# Designing a minibinder for ribosomal protein bS6

A tryptophan offers its broad ring from a strand of small ribosomal subunit protein bS6, our target from Nitrospirota. The surrounding site mixes nonpolar and charged side chains on strands and loops.

Target sequence: MELYESLFIIRPTLSDEETTTLIEKMKGTVTKNGATLVRAENWGRKKLAYEIKRERKGTYVYFYFQGPGTTIADLERAYRLEDSIIKFLTVKLEQEPAPPRGAPVAAPAAQGATVGGVQ

Starting design, a helical binder of 88 residues: GKSMSRKELRKEFAKLLKELGKKYNNKEVAKKFKEMIEAIIEAFNNKQLAILLETLRKALKEGATAAEIGAILLSFDAAAERERERAQ

In silico complex, binder last:
Amino acid sequence: MELYESLFIIRPTLSDEETTTLIEKMKGTVTKNGATLVRAENWGRKKLAYEIKRERKGTYVYFYFQGPGTTIADLERAYRLEDSIIKFLTVKLEQEPAPPRGAPVAAPAAQGATVGGVQ
Amino acid sequence: GKSMSRKELRKEFAKLLKELGKKYNNKEVAKKFKEMIEAIIEAFNNKQLAILLETLRKALKEGATAAEIGAILLSFDAAAERERERAQ
Repeated sequence: MELYESLFIIRPTLSDEETTTLIEKMKGTVTKNGATLVRAENWGRKKLAYEIKRERKGTYVYFYFQGPGTTIADLERAYRLEDSIIKFLTVKLEQEPAPPRGAPVAAPAAQGATVGGVQ
Repeated sequence: GKSMSRKELRKEFAKLLKELGKKYNNKEVAKKFKEMIEAIIEAFNNKQLAILLETLRKALKEGATAAEIGAILLSFDAAAERERERAQ
């Protein structure tokens, strides 16, 4: 069992409903392979483009999950099949990522999607 | 000056990658960021690279997590791809 963070960018042309549906689809891809999705966060459109004027916008989504290495291959394949996912990055972690600042919780149940677990 | 040479930019990114590796203490994170930055260097012009460098340095100074650095890199990679499409 390995720890992973995965980020992906969704085209800004999707409606909020379409965006939510796509995020839920990707969450399902993580959990169907036996991985535990610990956190799923929608980081919004302006999270990282602040320093780049006239930057192309996109919705940034963050997953933190635990699972076998095969989860990565399936997740990134699913990303590649989606026209609306323009870029992604998945990184293997050696330790749990820092908790979100401002809400120091041991488990991020209040911010993540609830797939296969709490809430 | 205003514009850094490609060689100067590569040197500054190498320094930045060392700082990222020490800060996050994670070989896989360091390796992945190196790969992304090298790919972005090959796709971006020097002006865009200078903006990326400054953006990453500012984020590190403000306490960015590895994931937030990763998101910055993805943002610039997406912008670089858009610029290539407009030029073609």

All structures and outcomes here are computed predictions, not measurements. Each variant changes the binder and is compared with the baseline, the best design so far.

## Lysine in place of Glu28, valine in place of Ala64

Q: Is this version predicted to bind better than the baseline?

A: No, they are on par. Position 28 in helix 2 still rests against target Lys92, although the charges are now alike. Val64, in a loop, only grazes target Tyr50 and Arg101. The starting design remains the baseline.

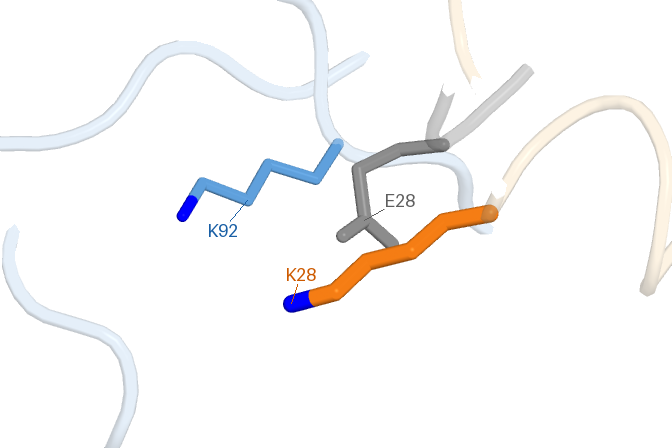
Lysine in place of Glu28 beside target Lys92, with the old side chain gray, the new one orange and the target blue. Here and below, any dashes link polar atoms that lie close in one sampled model; the text counts only contacts that most of the models share.

## Asparagine in place of Phe33, lysine in place of Ala67

Q: Is this pair an upgrade for binding?

A: No, it is a predicted downgrade. Position 33 in helix 2 loses its faint touch on target Leu89. In helix 4, Lys67 keeps alanine's contacts with target Trp43 and Tyr62 but brings a positive charge near target Arg39. Repulsion or the missing phenylalanine could be responsible.

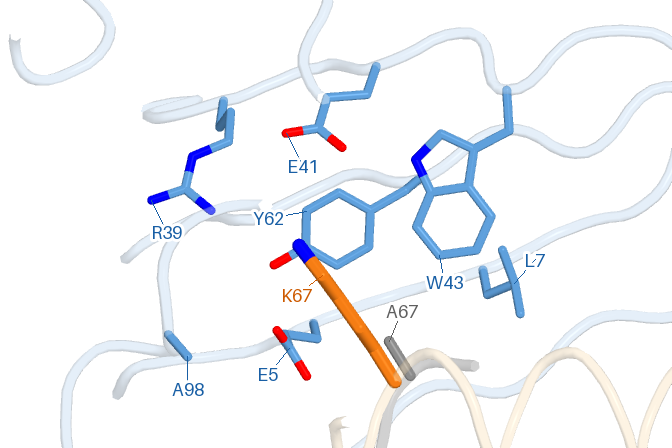
Lysine in place of Ala67, with target Arg39, Trp43 and Tyr62.

## Leucine in place of Ala71, tyrosine in place of Leu74

Q: How do these helix 4 changes rate?

A: Harmful, by prediction. Leu74 originally nestles among target Leu7, Ile9, Lys87, Phe88 and Leu89, a largely nonpolar patch, whereas Tyr74 keeps only Lys87. The binder shifts, and Leu71 leaves target Trp43 and Tyr60 to occupy much of that patch. The larger pair apparently cannot fit the original arrangement.

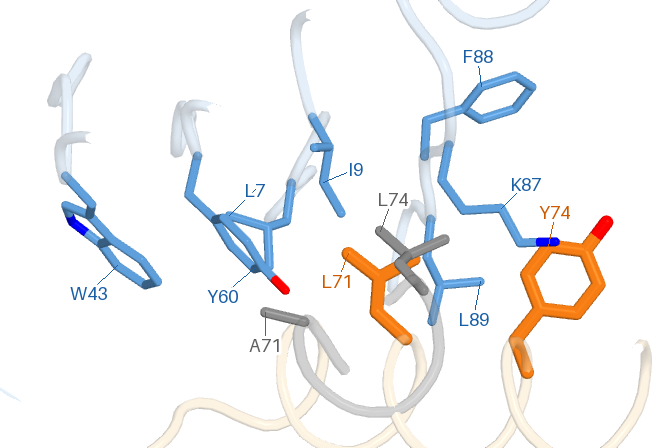
Leucine in place of Ala71 and tyrosine in place of Leu74, with target Leu7, Ile9, Lys87 and Leu89.

## Isoleucine in place of both Glu28 and Ala71

Q: Does this variant hold onto the target any differently?

A: Yes, its modelled hold weakens. Ile28 still meets target Lys92. Ile71 adds target Leu7 to its contacts with Trp43 and Tyr60, but the binder moves, suggesting that a bulkier side chain crowds a space suited to alanine.

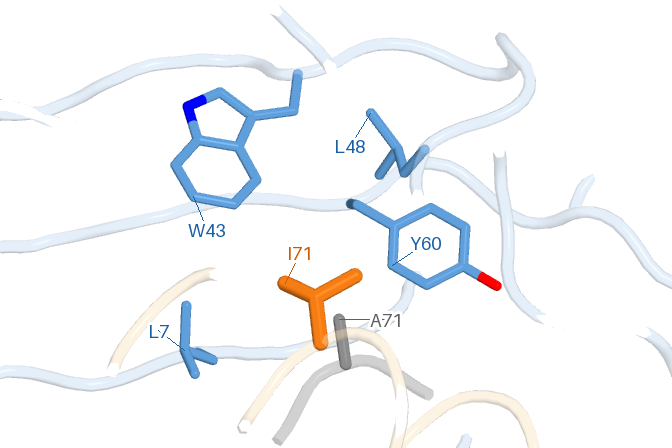
Isoleucine in place of Ala71, with target Leu7, Trp43 and Tyr60.

## Histidine in place of Ala67, tryptophan in place of Arg82

Q: Is this variant a stronger binder than the baseline?

A: No, it is predicted to be weaker. His67 adds a hydrogen bond to target Glu5. Farther along helix 4, Trp82 removes a like charge beside target Arg56 and reaches target Pro12. These apparent gains do not explain the result.

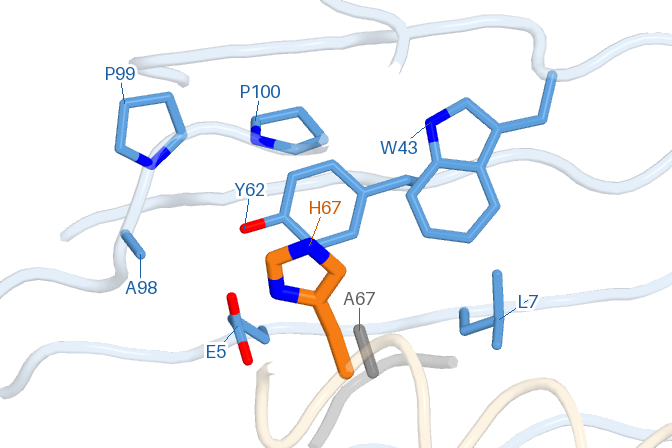
Histidine in place of Ala67, with target Glu5, Trp43 and Tyr62.

## Isoleucine in place of Lys32, tryptophan in place of Ser75

Q: Is predicted binding increased, decreased or unchanged?

A: Decreased. Trp75 in helix 4 spreads across target Leu48, Ile52, Glu55 and Arg56, trading serine's hydrogen bond with target Tyr60 for one to the Glu55 backbone. In helix 2, positions 29 and 32 both lose target Val91. The added surface may not repay those losses.

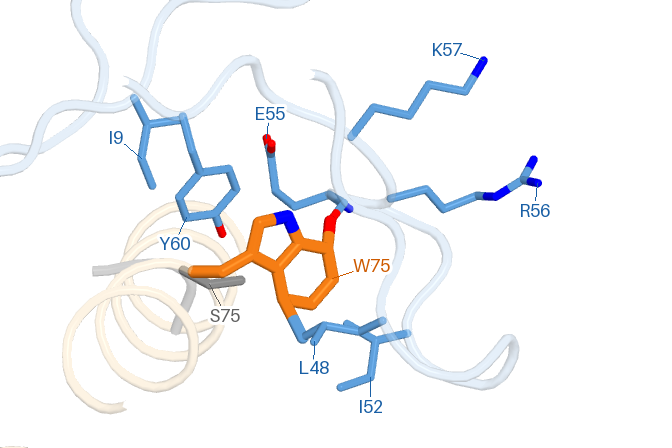
Tryptophan in place of Ser75, with target Leu48, Ile52, Glu55 and Tyr60.

## Methionine in place of Lys27, arginine in place of Leu74

Q: Does this version make a better binder?

A: No, a poorer one is predicted. Position 27 in helix 2 loses its backbone hydrogen bond to target Glu94. Arg74 keeps target Lys87 and bonds to the Phe88 backbone, but abandons target Leu7, Ile9 and Leu89. A charge probably suits that oily patch badly.

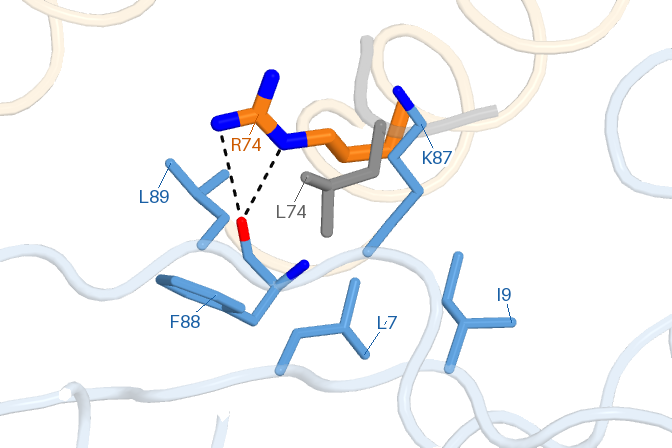
Arginine in place of Leu74, with target Leu7, Ile9, Lys87, Phe88 and Leu89.

## Aspartate in place of Glu68, glutamine in place of Leu74

Q: Would these changes upgrade the baseline?

A: No, they are a large predicted downgrade. In the baseline, Glu68 of helix 4 lies against target Trp43 and forms a salt bridge with target Arg101. The variant cannot be placed reliably, so its contacts are unknown. Putting a polar amide at position 74 is a plausible cause.

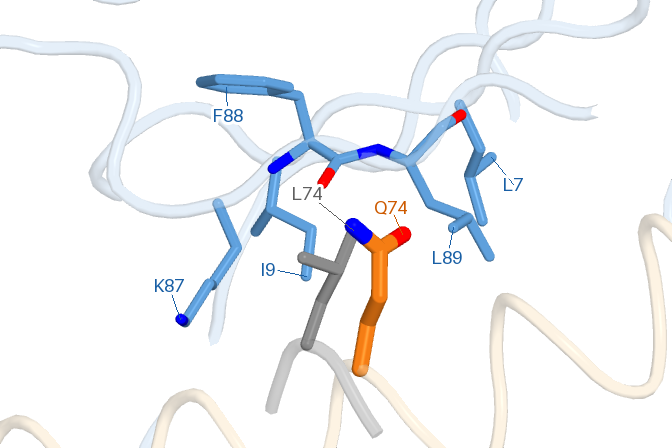
Glutamine in place of Leu74, with target Leu7, Ile9 and Leu89.

## Asparagine in place of Lys32, leucine in place of Ala67

Q: What rating does this pair earn for binding?

A: Harmful, the prediction suggests. Where Lys32 lies across target Leu89 and Val91, the shorter Asn32 only brushes Leu89. Leu67 exchanges target Trp43 for Glu5 and Leu7, the binder shifts, and its Ser75 loses the hydrogen bond to target Tyr60. Extra bulk at 67 may displace the helix.

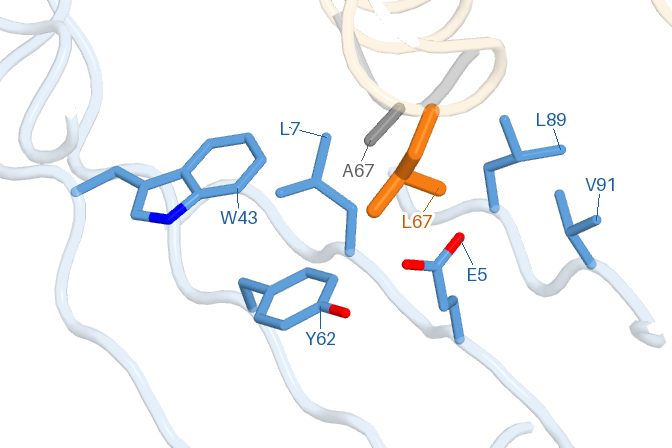
Leucine in place of Ala67, with target Glu5, Leu7, Trp43 and Tyr62.

## Alanine in place of Ile72, arginine in place of Leu74

Q: If we swap in this variant, does the binder hold on any differently?

A: Yes, it loses much of its predicted hold, and no dependable bound arrangement emerges. Ile72 in helix 4 normally touches target Leu48, so trimming it while charging position 74 may remove two nonpolar supports at once.

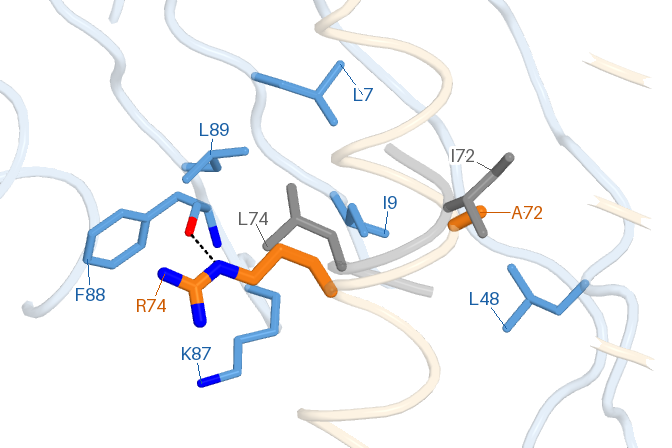
Alanine in place of Ile72 and arginine in place of Leu74, with target Leu7, Ile9, Leu48 and Leu89.

## Lysine in place of Arg6, alanine in place of Arg82

Q: Is this variant expected to be a stronger binder?

A: No, equivalent. Position 6 in helix 1 makes no lasting contact with either side chain. Ala82 gives up both the packing and the like charge at target Arg56, effects that may cancel or simply matter little.

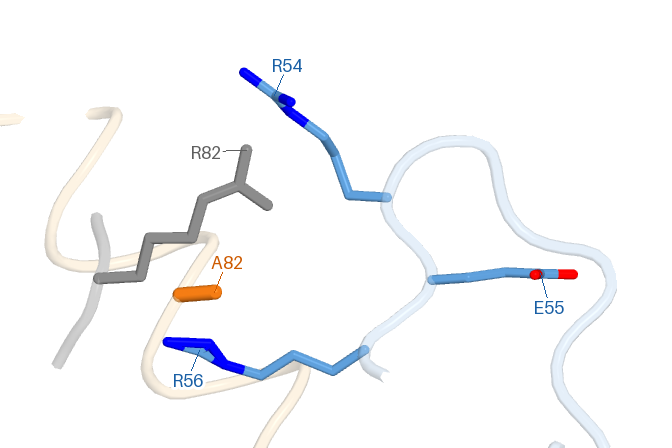
Alanine in place of Arg82, with target Arg54, Glu55 and Arg56.

## Aspartate in place of Glu28, tyrosine in place of Ala78

Q: Do these changes increase predicted binding, decrease it or leave it unchanged?

A: They increase it greatly. Ala78 in helix 4 scarcely reaches target Ile86 and Lys87, whereas the tyrosine settles against both, probably filling spare room. Asp28 adds a hydrogen bond to the backbone of target Lys92, and binder Lys32 gains one to that of target Thr90. Either change could drive the gain, and both enter the baseline.

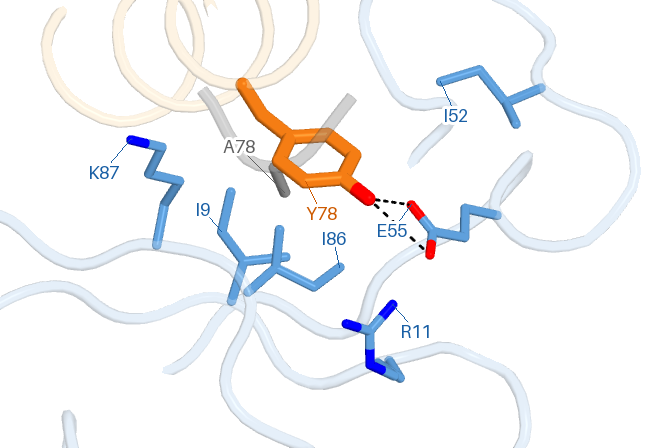
Tyrosine in place of Ala78, with target Ile86 and Lys87.

## Arginine in place of Lys47, aspartate in place of Glu68

Q: Is this version a better binder than the new baseline?

A: Yes, by prediction. Arg47 in helix 3 merely skims target Tyr50. Asp68 leaves target Trp43 for a target loop, resting on Pro100 and Arg101 and bonding to the Arg101 and Gly102 backbone. Binder Thr65 and Ala67 also gain contact with that loop. A short carboxylate suits backbone amides, and the earlier setback with Asp68 probably stems from its partner, Gln74. Both changes are carried forward.

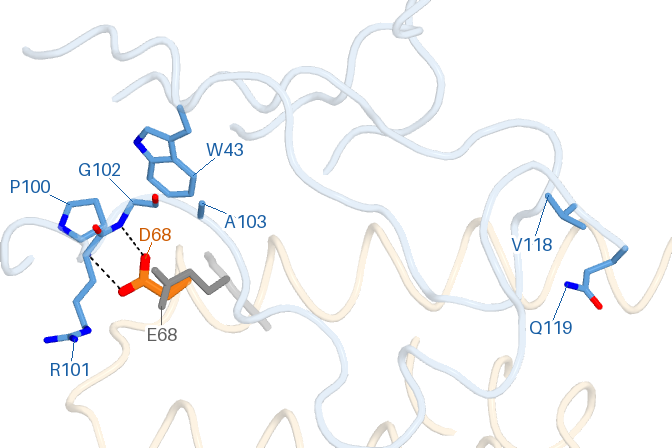
Aspartate in place of Glu68, with target Trp43, Pro100, Arg101 and Gly102.

## Tryptophan in place of Ala71, arginine in place of Tyr78

Q: Is this pair an upgrade over the baseline?

A: No, it is a steep computed downgrade. Trp71 reaches further target residues, including Leu7 and Trp43, while Arg78 leaves target Leu48 and bonds to the backbone of target Glu55, Arg56 and Lys57. Yet the binder moves, parting its Thr65 from target Pro100. Crowding at 71 is again a likely contributor.

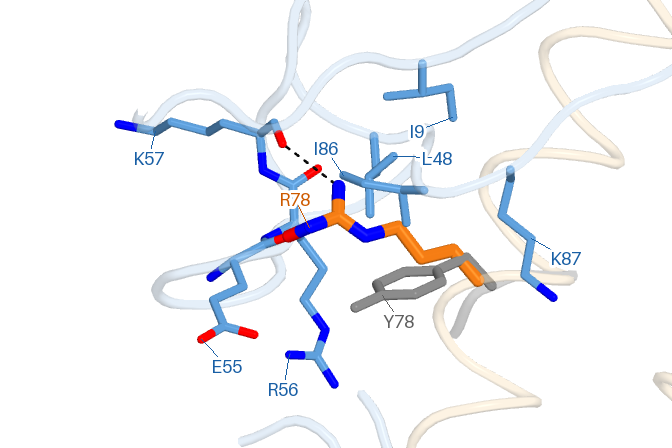
Arginine in place of Tyr78, with target Glu55, Arg56, Lys57 and Ile86.

## Serine in place of Asn26, phenylalanine in place of Leu52

Q: How does this variant rate for predicted binding?

A: Beneficial, most likely. Ser26, in a loop, keeps asparagine's hydrogen bond to the backbone of target Lys92. Position 52 in helix 3 has no consistent target contact before or after, and binder Ser75 loses its bond to target Tyr60. The contacts leave the gain unexplained. Both changes join the baseline.

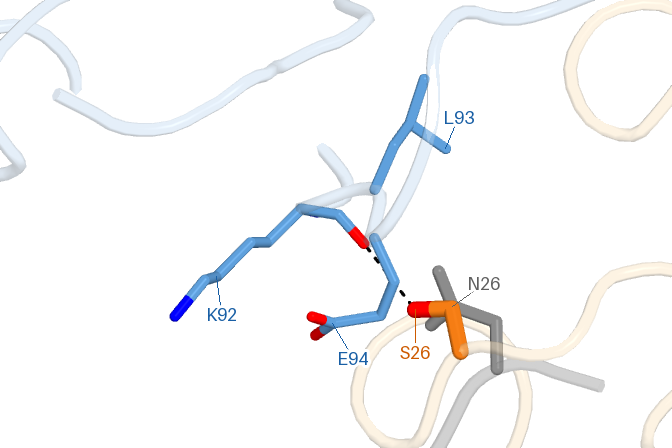
Serine in place of Asn26, with target Lys92, Leu93 and Glu94.

## Tyrosine in place of Gly70, isoleucine in place of Phe76

Q: Do these helix 4 changes alter the binder's hold?

A: Yes, the modelled hold is far weaker. Tyr70 presses on target Leu89 and Val91, while position 76 moves from target Ala49 to Tyr50. Binder Met36 loses target Leu89, and binder Leu74 loses target Ile9 and Lys87. A ring replacing glycine may prop the helices away from the patch.

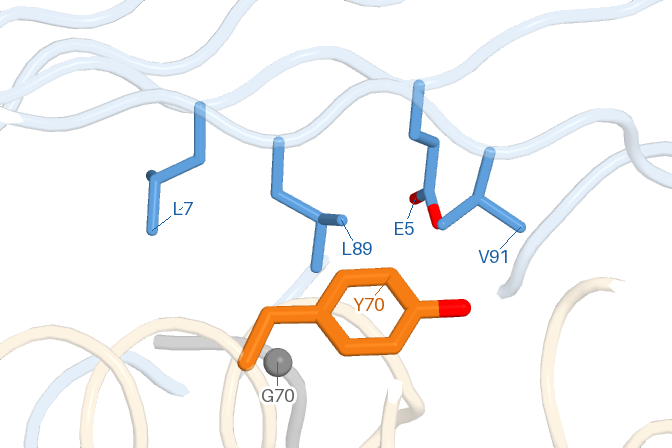
Tyrosine in place of Gly70, with target Leu7, Leu89 and Val91.

## Methionine in place of Arg47, isoleucine in place of Glu85

Q: Does this variant bind more strongly?

A: No, it is expected to be weaker. Neither position 47 nor position 85, late in helix 4, engages the target steadily in either version. Two charges disappear, but direct contacts offer no explanation.

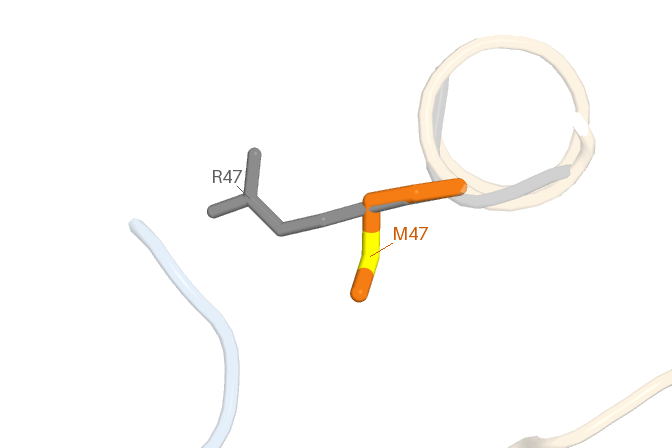
Methionine in place of Arg47, with no target residue near enough to draw.

## Glutamate in place of Tyr78, valine in place of Arg82

Q: Is computed binding increased, decreased or unchanged?

A: Unchanged. Glu78 gives up target Leu48 and Ile86 but forms a salt bridge with target Arg56. Val82 meets target Arg54, and binder Phe44 and Gln48 reach target Ile52. These gains may offset the lost ring. The baseline keeps Tyr78 and Arg82.

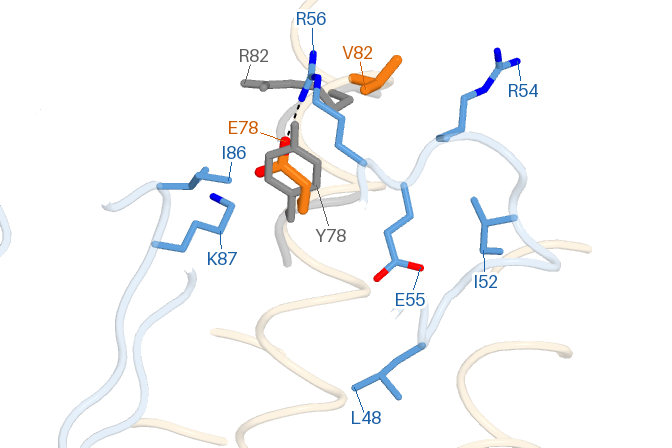
Glutamate in place of Tyr78 and valine in place of Arg82, with target Arg54, Arg56 and Lys87.

## Valine in place of Met36, asparagine in place of Thr65

Q: Is this version a better binder than the baseline?

A: No, it is predicted to be poorer. Asn65, in a loop, adds hydrogen bonds to the backbone of target Ala98 and Pro99. In helix 2, Val36 hardly reaches target Leu89, which the longer methionine lies against. That lost packing may outweigh the new bonds.

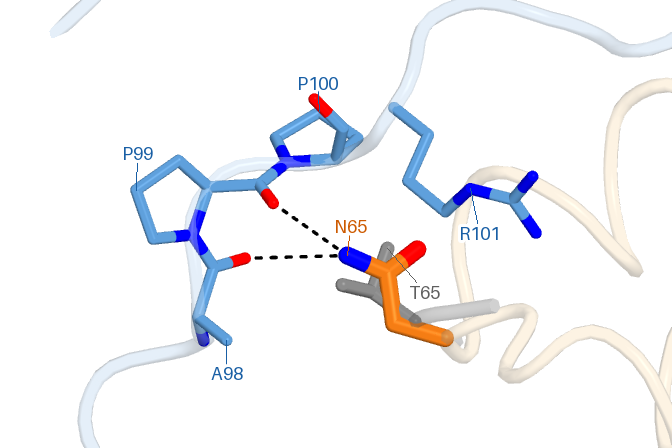
Asparagine in place of Thr65, with target Ala98, Pro99 and Pro100.

## The resulting design

The best design carries Ser26, Asp28, Arg47, Phe52, Asp68 and Tyr78, and is predicted to bind far better than the start.

Final sequence: GKSMSRKELRKEFAKLLKELGKKYNSKDVAKKFKEMIEAIIEAFNNRQLAIFLETLRKALKEGATAADIGAILLSFDYAAERERERAQ

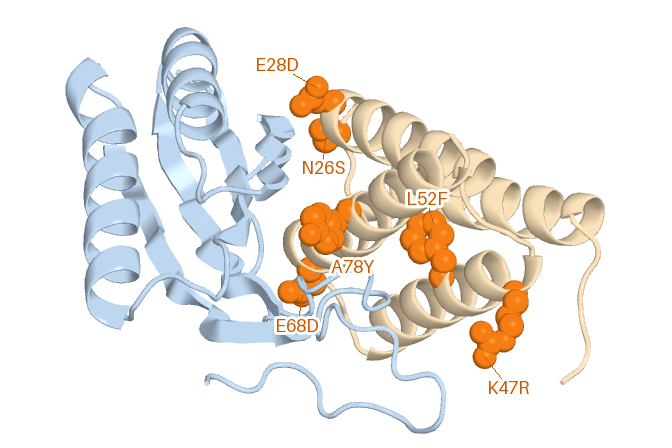
The whole final complex, with the target pale blue, the binder pale orange and the side chains that differ from the start as orange spheres.

## What this target wants

The predictions favor a binder that lays helix 4 across the target's strands, with Leu74 in the nonpolar patch around target Leu7, Ile9 and Leu89. They also favor small side chains at binder positions 67, 70 and 71. From helix 2, Val29, Lys32 and Met36 cover target Val91 and Leu89.

Around this core, the favored design uses short polar side chains, Ser26, Asp28, Asp68 and Ser75, to bond to the target's backbone, while its Asp77 and Glu81 pair with target Lys87. Position 78 accommodates tyrosine against target Ile86, though glutamate accompanied by Val82 does about as well.

The predictions argue against polar or charged replacements for Leu74, bulk at 67, 70, 71 or 75, and shortening 32 or 36. Because the changes come in pairs, each of these preferences remains an inference.